Researcher: The starting design is a nanobody against a PqqD family chaperone of lasso peptide biosynthesis, from Actinomycetes.

The target sequence is MTRLRSDIACCPTDEGMVLLDERNGRYWQLNATGATVLQALLDGAGPQQIADRLAATRPVPRDRAAADVTALLDRLTRCGLVVDAP

The starting binder is EVQLVESGGGLVQPGRSLTLSCAASGFTVSINNMGWYRQAPGKQRELVAAIIAGVIYYADSVKGRFTISRDNAKNSIYLQMNSLRPEDTALYYCALALLVRSGYLGSFEYYWGQGTQVTVSS

Computed backbone of the complex, before any changes:
């Protein structure tokens, strides 16, 4: 289950979200789609389920949506913004 | 050329107030992500307060005591520090965070001033 690291603050914005890494003092900006994907991940949706939702509501092929969701999750993990929680 | 010049630091007694200023040049403060950071001796630099995409953030340790603001006419940001405590002693930095990559998850490049010292001591 994907969770934000405990010292990451979420700041909603008009067109997306800013993640503030309080430990390292760094900002990360998600666009509207990225914020939607992150929120769905935090709500427990799987990457494939999210890709299906994106393909149903946006002019993007499902395979591209799946790749984008997977890439975003991978970046969030490598940047230390999310962790796997039990 | 991006420049950030902090001022307003000093030695003050606990419970007193200080206002830090950051004069910016080479960019427009009103449309950029700006923040105040501090670094105490032997500790990592930490974010104190920020204006990020029009939203104001404060670290828990300063909420209710510190206020970040900006003056677009002077192209400056400020940090009003009230009820200062000895643990607020640090070198305070102004920072610009420029969005250099957009997309699902964007990233920032950071520019720093040289800092202004705040010392809270009896």
């Amino acid at each position: 289950m994907t969770r934000l690291r405990s010292d990451i603050a979420c700041c909603p914005t008009d067109e997306g979200m800013v993640l503030l890494d309080e430990r390292n003092g760094r900002y990360w900006q998600l666009n509207a789609t990225g914020a939607t994907v992150l929120q769905a991940l935090l709500d427990g949706a799987g990457p494939q389920q999210i890709a299906d939702r994106l393909a149903a509501t946006r002019p993007v092929p499902r395979d591209r949506a799946a790749a984008d969701v997977t890439a975003l999750l991978d970046r969030l993990t490598r940047c230390g913004l999310v962790v796997d929680a039990p | 050329e991006v420049q950030l010049v902090e001022s307003g630091g000093g030695l003050v007694q606990p419970g007193r107030s200080l206002t830090l200023s950051c004069a910016a040049s080479g960019f427009t403060v009103s449309i950029n992500n700006m923040g105040w950071y501090r670094q105490a001796p032997g500790k990592q630099r930490e974010l104190v307060a920020a204006i990020i995409a029009g939203v104001i953030y404060y670290a828990d340790s300063v909420k209710g005591r510190f206020t970040i603001s900006r003056d677009n006419a002077k192209n400056s940001i400020y940090l009003q520090m009230n009820s200062l405590r000895p643990e607020d002693t640090a070198l305070y930095y102004c920072a610009l965070a420029l969005l250099v990559r957009s997309g699902y998850l964007g990233s920032f490049e950071y520019y720093w001033g040289q800092g202004t010292q705040v010392t809270v001591s009896s």

How does it sit on the target?

Modeller: All structures and outcomes here are computed predictions, judged at the interface, rather than measurements. Numbering is sequential along each chain, not by an antibody scheme.

The binder's CDR3 loop lies along a target strand, with its Gly106 and Tyr104 pairing backbone to backbone with target Gln29 and Asn31. Binder Leu105 nestles among target Trp28, Leu30, Arg75, Leu76 and Leu81, while binder Phe108 and Tyr110 cover the strand from Arg26 to Gln29. CDR2 and nearby framework residues meet the target's Val18, Leu20 and Tyr27.

Researcher: What happens on changing the binder's tyrosine 57 to leucine?

Modeller: The variant ranks about the same, so the starting design remains the baseline. In CDR2, the tyrosine touches target Leu20 and hydrogen bonds to Glu22. Leucine touches target Cys11 instead, and binder Val55 gains contact with Cys11 and Thr13, which may offset the loss.

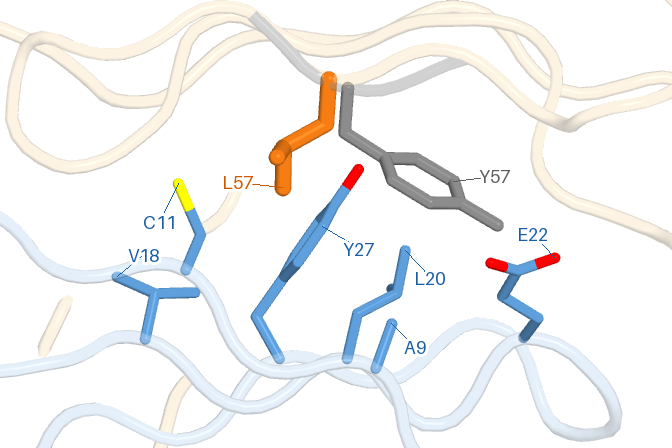
Tyrosine 57 to leucine, with the old side chain gray, the new one orange, and target residues including Cys11, Leu20 and Glu22 blue. Here and below, any dashes link polar atoms that lie close in one sampled model; the text goes by what most predictions agree on, which may be fewer bonds.

Researcher: And isoleucine 31 to threonine with serine 107 to tryptophan?

Modeller: Computed binding goes down sharply. In the baseline, Ile31 in CDR1 has no lasting contact, and Ser107 in CDR3 rests against target Trp28. Tryptophan may be too bulky there, but the variant cannot be placed reliably, so no contacts confirm that.

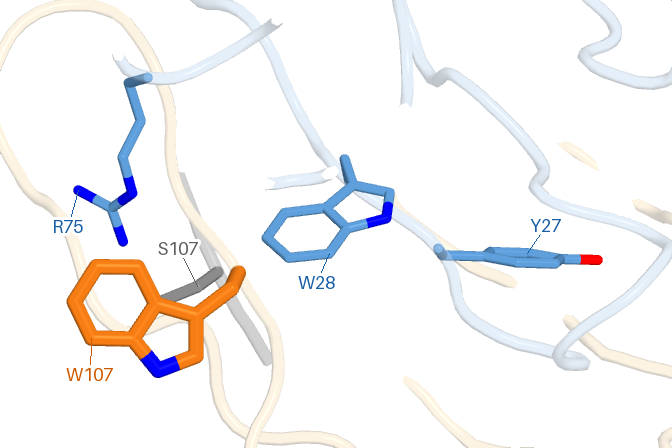
Serine 107 to tryptophan, with target Tyr27, Trp28 and Arg75.

Researcher: What about isoleucine 31 to threonine with glycine 106 to serine?

Modeller: This pair ranks better and becomes the baseline. Binder Thr31 still makes no stable contact, Ser106 keeps the backbone bond to target Gln29, and binder Ala53 leaves target Thr13. Those contacts don't explain the gain. Serine might steady the loop, being less flexible than glycine, but neither replacement is isolated.

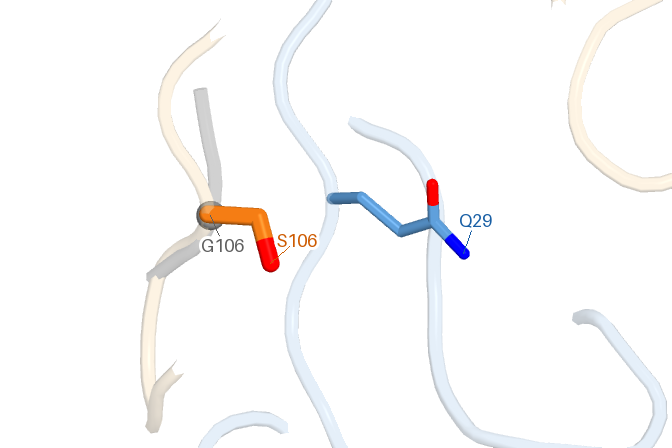
Glycine 106 to serine, beside target Gln29.

Researcher: How does tyrosine 104 to isoleucine fare?

Modeller: It is predicted to bind worse. The tyrosine lies against target Thr33, Gly34, Asp68 and Leu72, and hydrogen bonds to Asp68. Isoleucine keeps only Leu72 and the backbone bond to Asn31. Binder Leu105 also reaches Leu72 now, apparently without making up the difference.

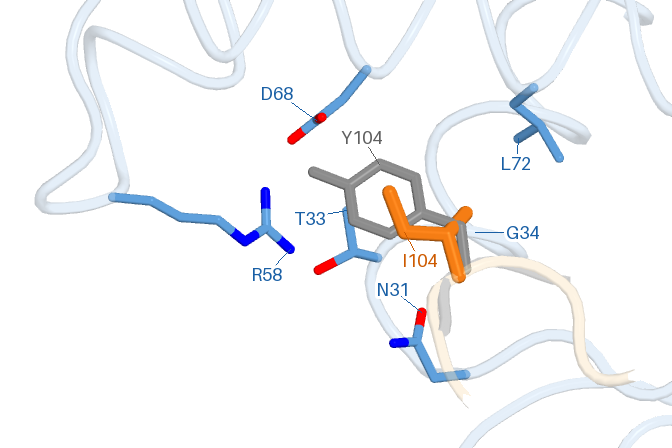
Tyrosine 104 to isoleucine, with target Asn31, Asp68 and Leu72.

Researcher: Take tyrosine 104 to glutamine, leucine 105 to glutamine and phenylalanine 108 to leucine together.

Modeller: That variant ranks far worse, and no dependable complex emerges. In the baseline, Leu105 fills a largely hydrophobic target patch, Tyr104 lies beside it, and Phe108 touches target Gln29. Burying polar glutamines there could be costly, though the blame can't be divided among the replacements.

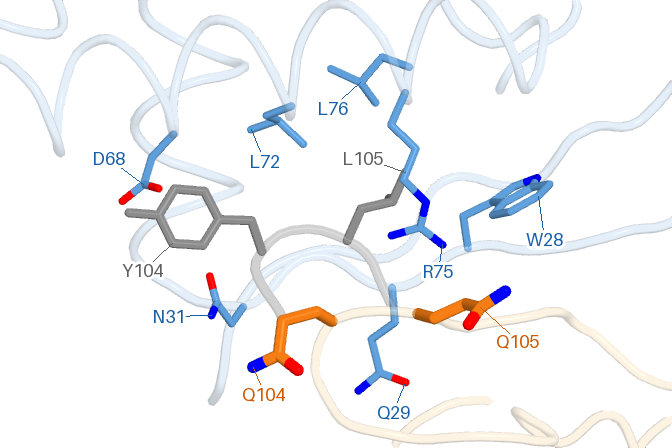
Tyrosine 104 and leucine 105 to glutamine, overlaid on the earlier design's pose, with target Trp28, Asp68 and Arg75.

Researcher: What does valine 55 to isoleucine do?

Modeller: Computed binding goes up, and Ile55 joins the baseline. This CDR2 valine only grazes target Pro12 and Thr13, whereas isoleucine settles against target Cys11. Its extra carbon probably lets it reach a surface that valine falls short of.

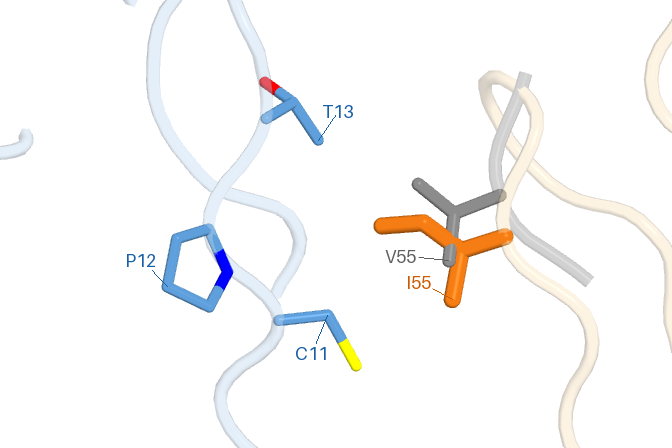
Valine 55 to isoleucine, with target Cys11, Pro12 and Thr13.

Researcher: And tyrosine 104 to isoleucine on this baseline?

Modeller: It again ranks worse. Isoleucine holds target Asn31, Thr33 and Leu72, but gives up Gly34 and the hydrogen bond to Asp68. Among other shifts, binder Leu47 and Ala50 leave target Tyr27, and binder Arg101 approaches the similarly charged target Arg75. Any of these could contribute.

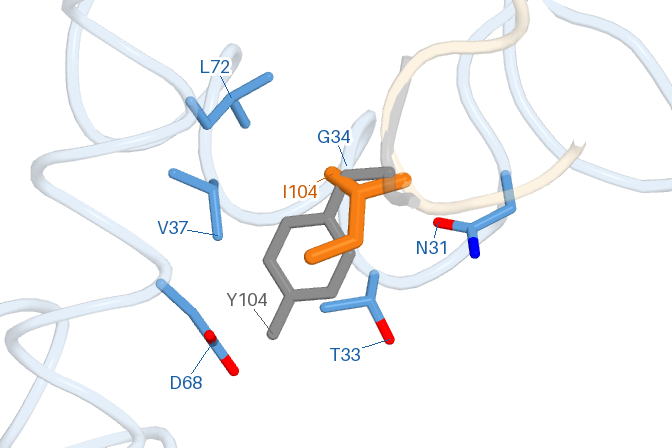
Tyrosine 104 to isoleucine, with target Thr33, Gly34, Asp68 and Leu72.

Researcher: What about serine 106 to alanine?

Modeller: The replacement is expected to hurt. Alanine preserves the backbone bond to target Gln29 and even adds packing there, so its own contacts don't explain the drop. Farther away, binder Asn33 and Ile55 gain contacts while Leu47 and Ala50 lose theirs. The serine hydroxyl may matter indirectly, through how the binder sits.

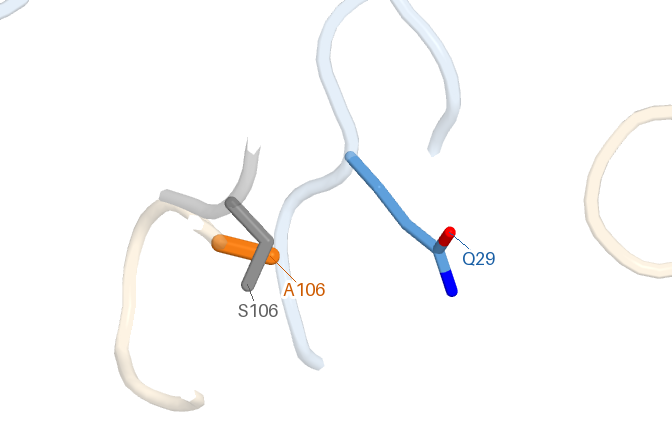
Serine 106 to alanine, beside target Gln29.

Researcher: And isoleucine 55 to glutamate?

Modeller: Computed binding falls steeply. The contact with target Cys11 disappears, glutamate finds no lasting partner, and binder Ala50 leaves target Tyr27. A charged group is costly to take out of water, so this spot probably suits a nonpolar side chain.

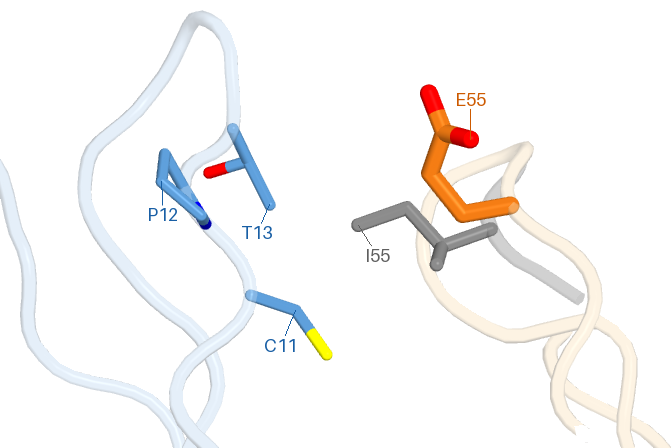
Isoleucine 55 to glutamate, with target Cys11, Pro12 and Thr13.

Researcher: How about alanine 50 to methionine with tyrosine 110 to glutamine?

Modeller: Together they rank worse. Methionine in CDR2 keeps target Tyr27 and adds Leu20. But where Tyr110 lies on target Arg26 and Tyr27 and bonds to the latter's backbone, glutamine merely brushes Gly25 and Tyr27. Binder Leu47 and Ser107 also lose contacts. Either the missing ring or crowding by methionine could be responsible.

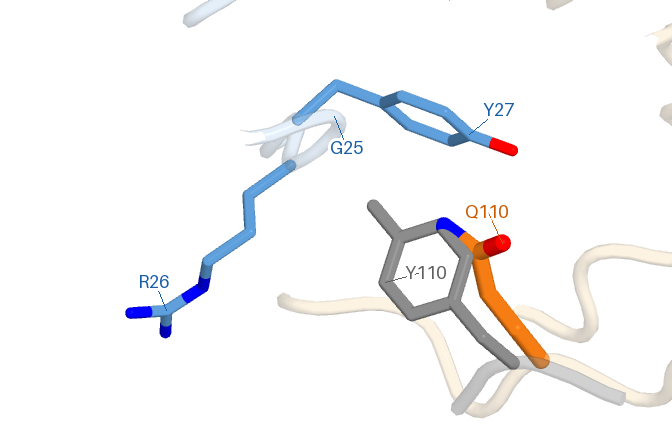
Tyrosine 110 to glutamine, with target Gly25, Arg26 and Tyr27.

Researcher: What follows from isoleucine 55 to arginine with glycine 103 to arginine?

Modeller: The variant is predicted to bind far worse. Arg55 trades target Cys11 for Pro12 and Thr13, bonding to the Pro12 backbone. In CDR3, Gly103 hardly meets target Asn31, while Arg103 bonds to it and forms a salt bridge with target Asp68, but also sits near target Arg64. Repulsion and the cost of burying charges may outweigh the new bonds.

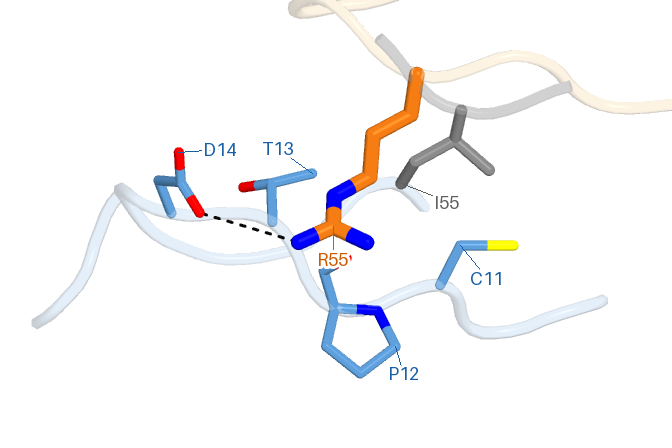
Isoleucine 55 to arginine, with target Cys11, Pro12, Thr13 and Asp14.

Researcher: Consider tyrosine 57 to glutamate, serine 102 to tryptophan and tyrosine 104 to leucine.

Modeller: This ranks much worse, with no trustworthy placement on the target. In the baseline, Tyr57 touches target Leu20 and Glu22, Ser102 in CDR3 hydrogen bonds to target Arg75, and Tyr104 bonds to target Asp68. Glutamate might repel Glu22, or tryptophan might not fit, but both are guesses.

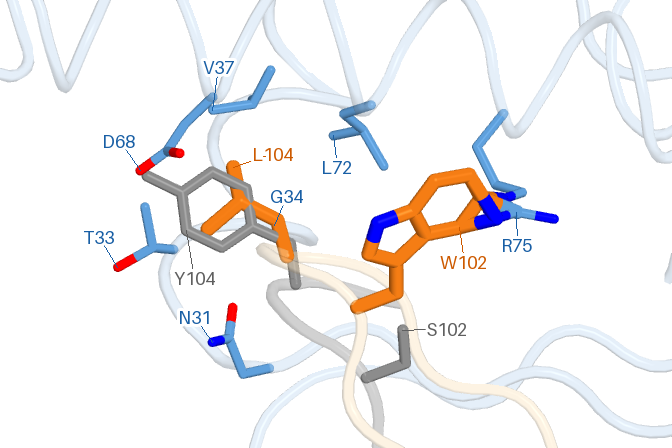
Tyrosine 104 to leucine and serine 102 to tryptophan, with target Asp68, Leu72 and Arg75.

Researcher: And tyrosine 57 to glutamine, phenylalanine 108 to tyrosine and tyrosine 110 to asparagine?

Modeller: Computed binding is about level, so the baseline stays. Gln57 keeps target Leu20 but not Glu22, and Asn110 lets go of target Arg26 and Tyr27. Tyr108 retains the ring's packing and adds hydrogen bonds to target Gln29 and the Tyr27 backbone, while binder Glu109 forms a salt bridge with Arg26. Gains and losses plausibly cancel.

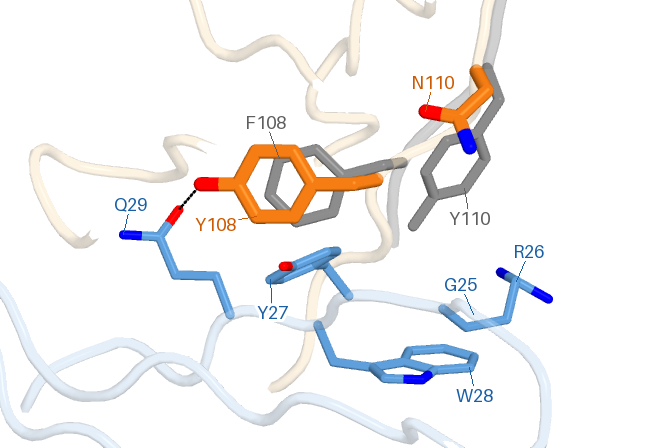
Phenylalanine 108 to tyrosine and tyrosine 110 to asparagine, with target Gly25 through Gln29.

Researcher: What about tyrosine 104 to arginine with tyrosine 110 to phenylalanine?

Modeller: The pair is expected to hurt. Arg104 forms a salt bridge with target Asp68 but loses Leu72. Phe110 stays on target Arg26 and Tyr27 without the tyrosine's hydrogen bond, and binder Ser102 loses a bond to target Arg75. The salt bridge seems insufficient to repay these losses.

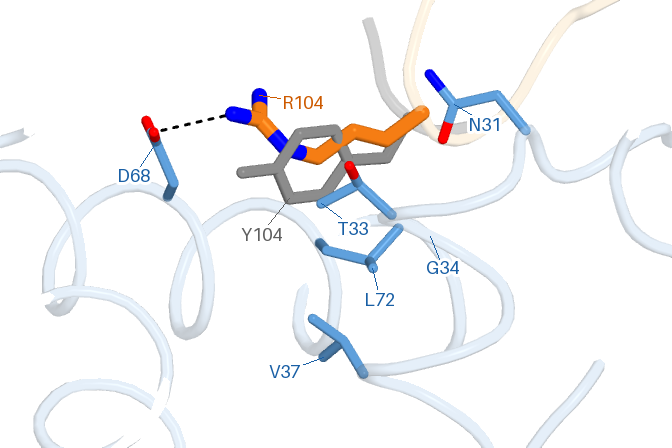
Tyrosine 104 to arginine, with target Asn31, Asp68 and Leu72.

Researcher: And tyrosine 104 to leucine with tyrosine 110 to phenylalanine?

Modeller: This ranks roughly even with the baseline and isn't kept. Leu104 touches target Thr33, Asp68 and Leu72 with no bond to Asp68, and Phe110 packs as before. Only position 104 differs from the arginine variant, suggesting that nonpolar contact with Leu72 serves better than a charge pair.

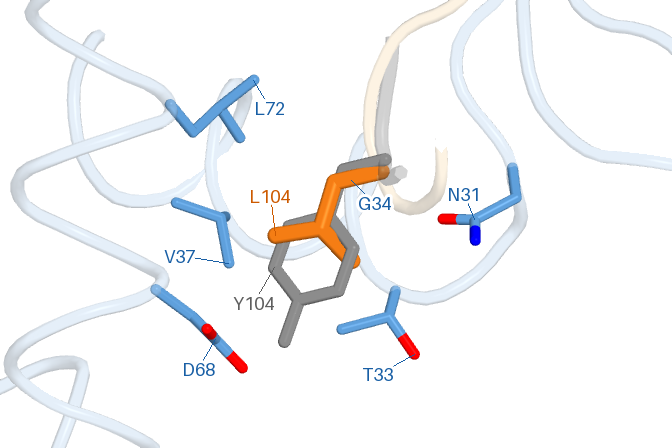
Tyrosine 104 to leucine, with target Thr33, Asp68 and Leu72.

Researcher: How about leucine 99 to proline, tyrosine 104 to isoleucine and tyrosine 110 to phenylalanine?

Modeller: The variant is predicted to bind better, and all three enter the baseline. Pro99 gives up leucine's contact with target Gln29, Ile104 keeps only target Leu72 and the Asn31 backbone bond, and Phe110 packs without its predecessor's hydrogen bond. Binder Asn33 gains target Tyr27, but the contacts don't account for the improvement. Proline might stiffen CDR3 in a useful shape, though it isn't tested alone. Since Ile104 by itself ranks worse, its effect may depend on its partners.

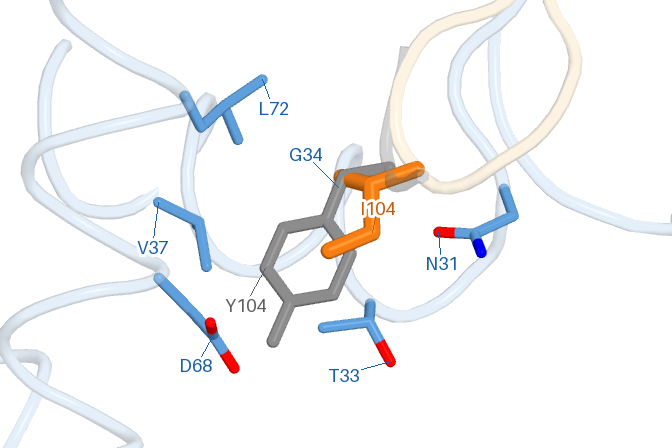
Tyrosine 104 to isoleucine, with target Asn31, Thr33, Asp68 and Leu72.

Researcher: What does tyrosine 57 to phenylalanine do?

Modeller: Computed binding hardly moves, and tyrosine stays. Phenylalanine loses the hydrogen bond to target Glu22, keeps Leu20, and adds Cys11 and Val18, apparently an even trade.

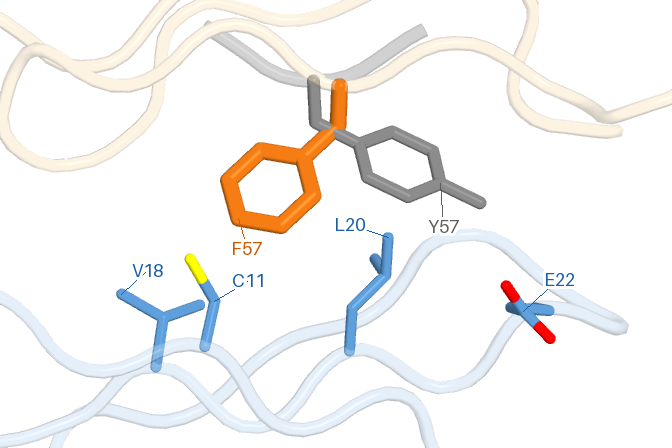
Tyrosine 57 to phenylalanine, with target Cys11, Val18, Leu20 and Glu22.

Researcher: Which design is best overall?

Modeller: The current baseline, carrying Thr31, Ile55, Pro99, Ile104, Ser106 and Phe110. It ranks far better than the start, and its interface is predicted with confidence.

Its sequence is EVQLVESGGGLVQPGRSLTLSCAASGFTVSTNNMGWYRQAPGKQRELVAAIIAGIIYYADSVKGRFTISRDNAKNSIYLQMNSLRPEDTALYYCALALPVRSGILSSFEFYWGQGTQVTVSS

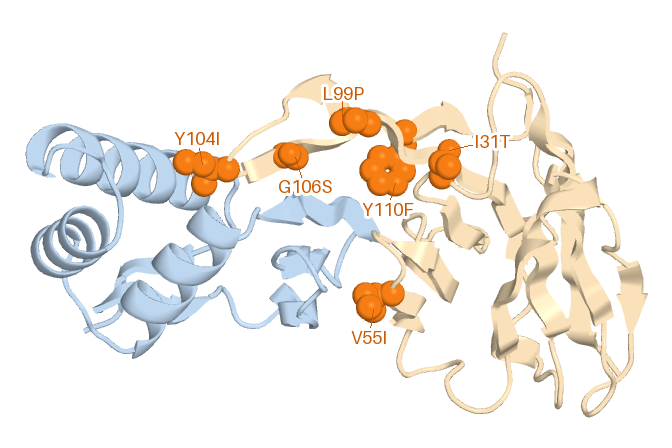
The whole final complex, with the target pale blue, the binder pale orange and side chains that differ from the start as orange spheres.

Researcher: So what does this target want from a binder?

Modeller: The predictions favor a CDR3 whose backbone pairs with target Gln29 and Asn31, surrounded by hydrophobic packing. Binder Leu105 occupies the patch at target Trp28, Leu30 and Leu76, and an aromatic ring at binder 108 covers target Tyr27 through Gln29, though neither position is varied alone. At binder 106, serine is preferred to alanine. Position 104 does best with an uncharged side chain reaching target Leu72: tyrosine, or an aliphatic residue alongside other replacements, as with Pro99 and Phe110. A ring at 110 covers target Arg26 and Tyr27, but can go when other contacts appear to compensate. In CDR2, the predictions favor nonpolar isoleucine at 55, while 57 tolerates several uncharged side chains.

They disfavor charge at binder 55, and the combinations placing tryptophan at 102 or 107, arginine at 103 or 104, or glutamine at both 104 and 105. An added hydrogen bond or salt bridge is no guarantee of better computed binding.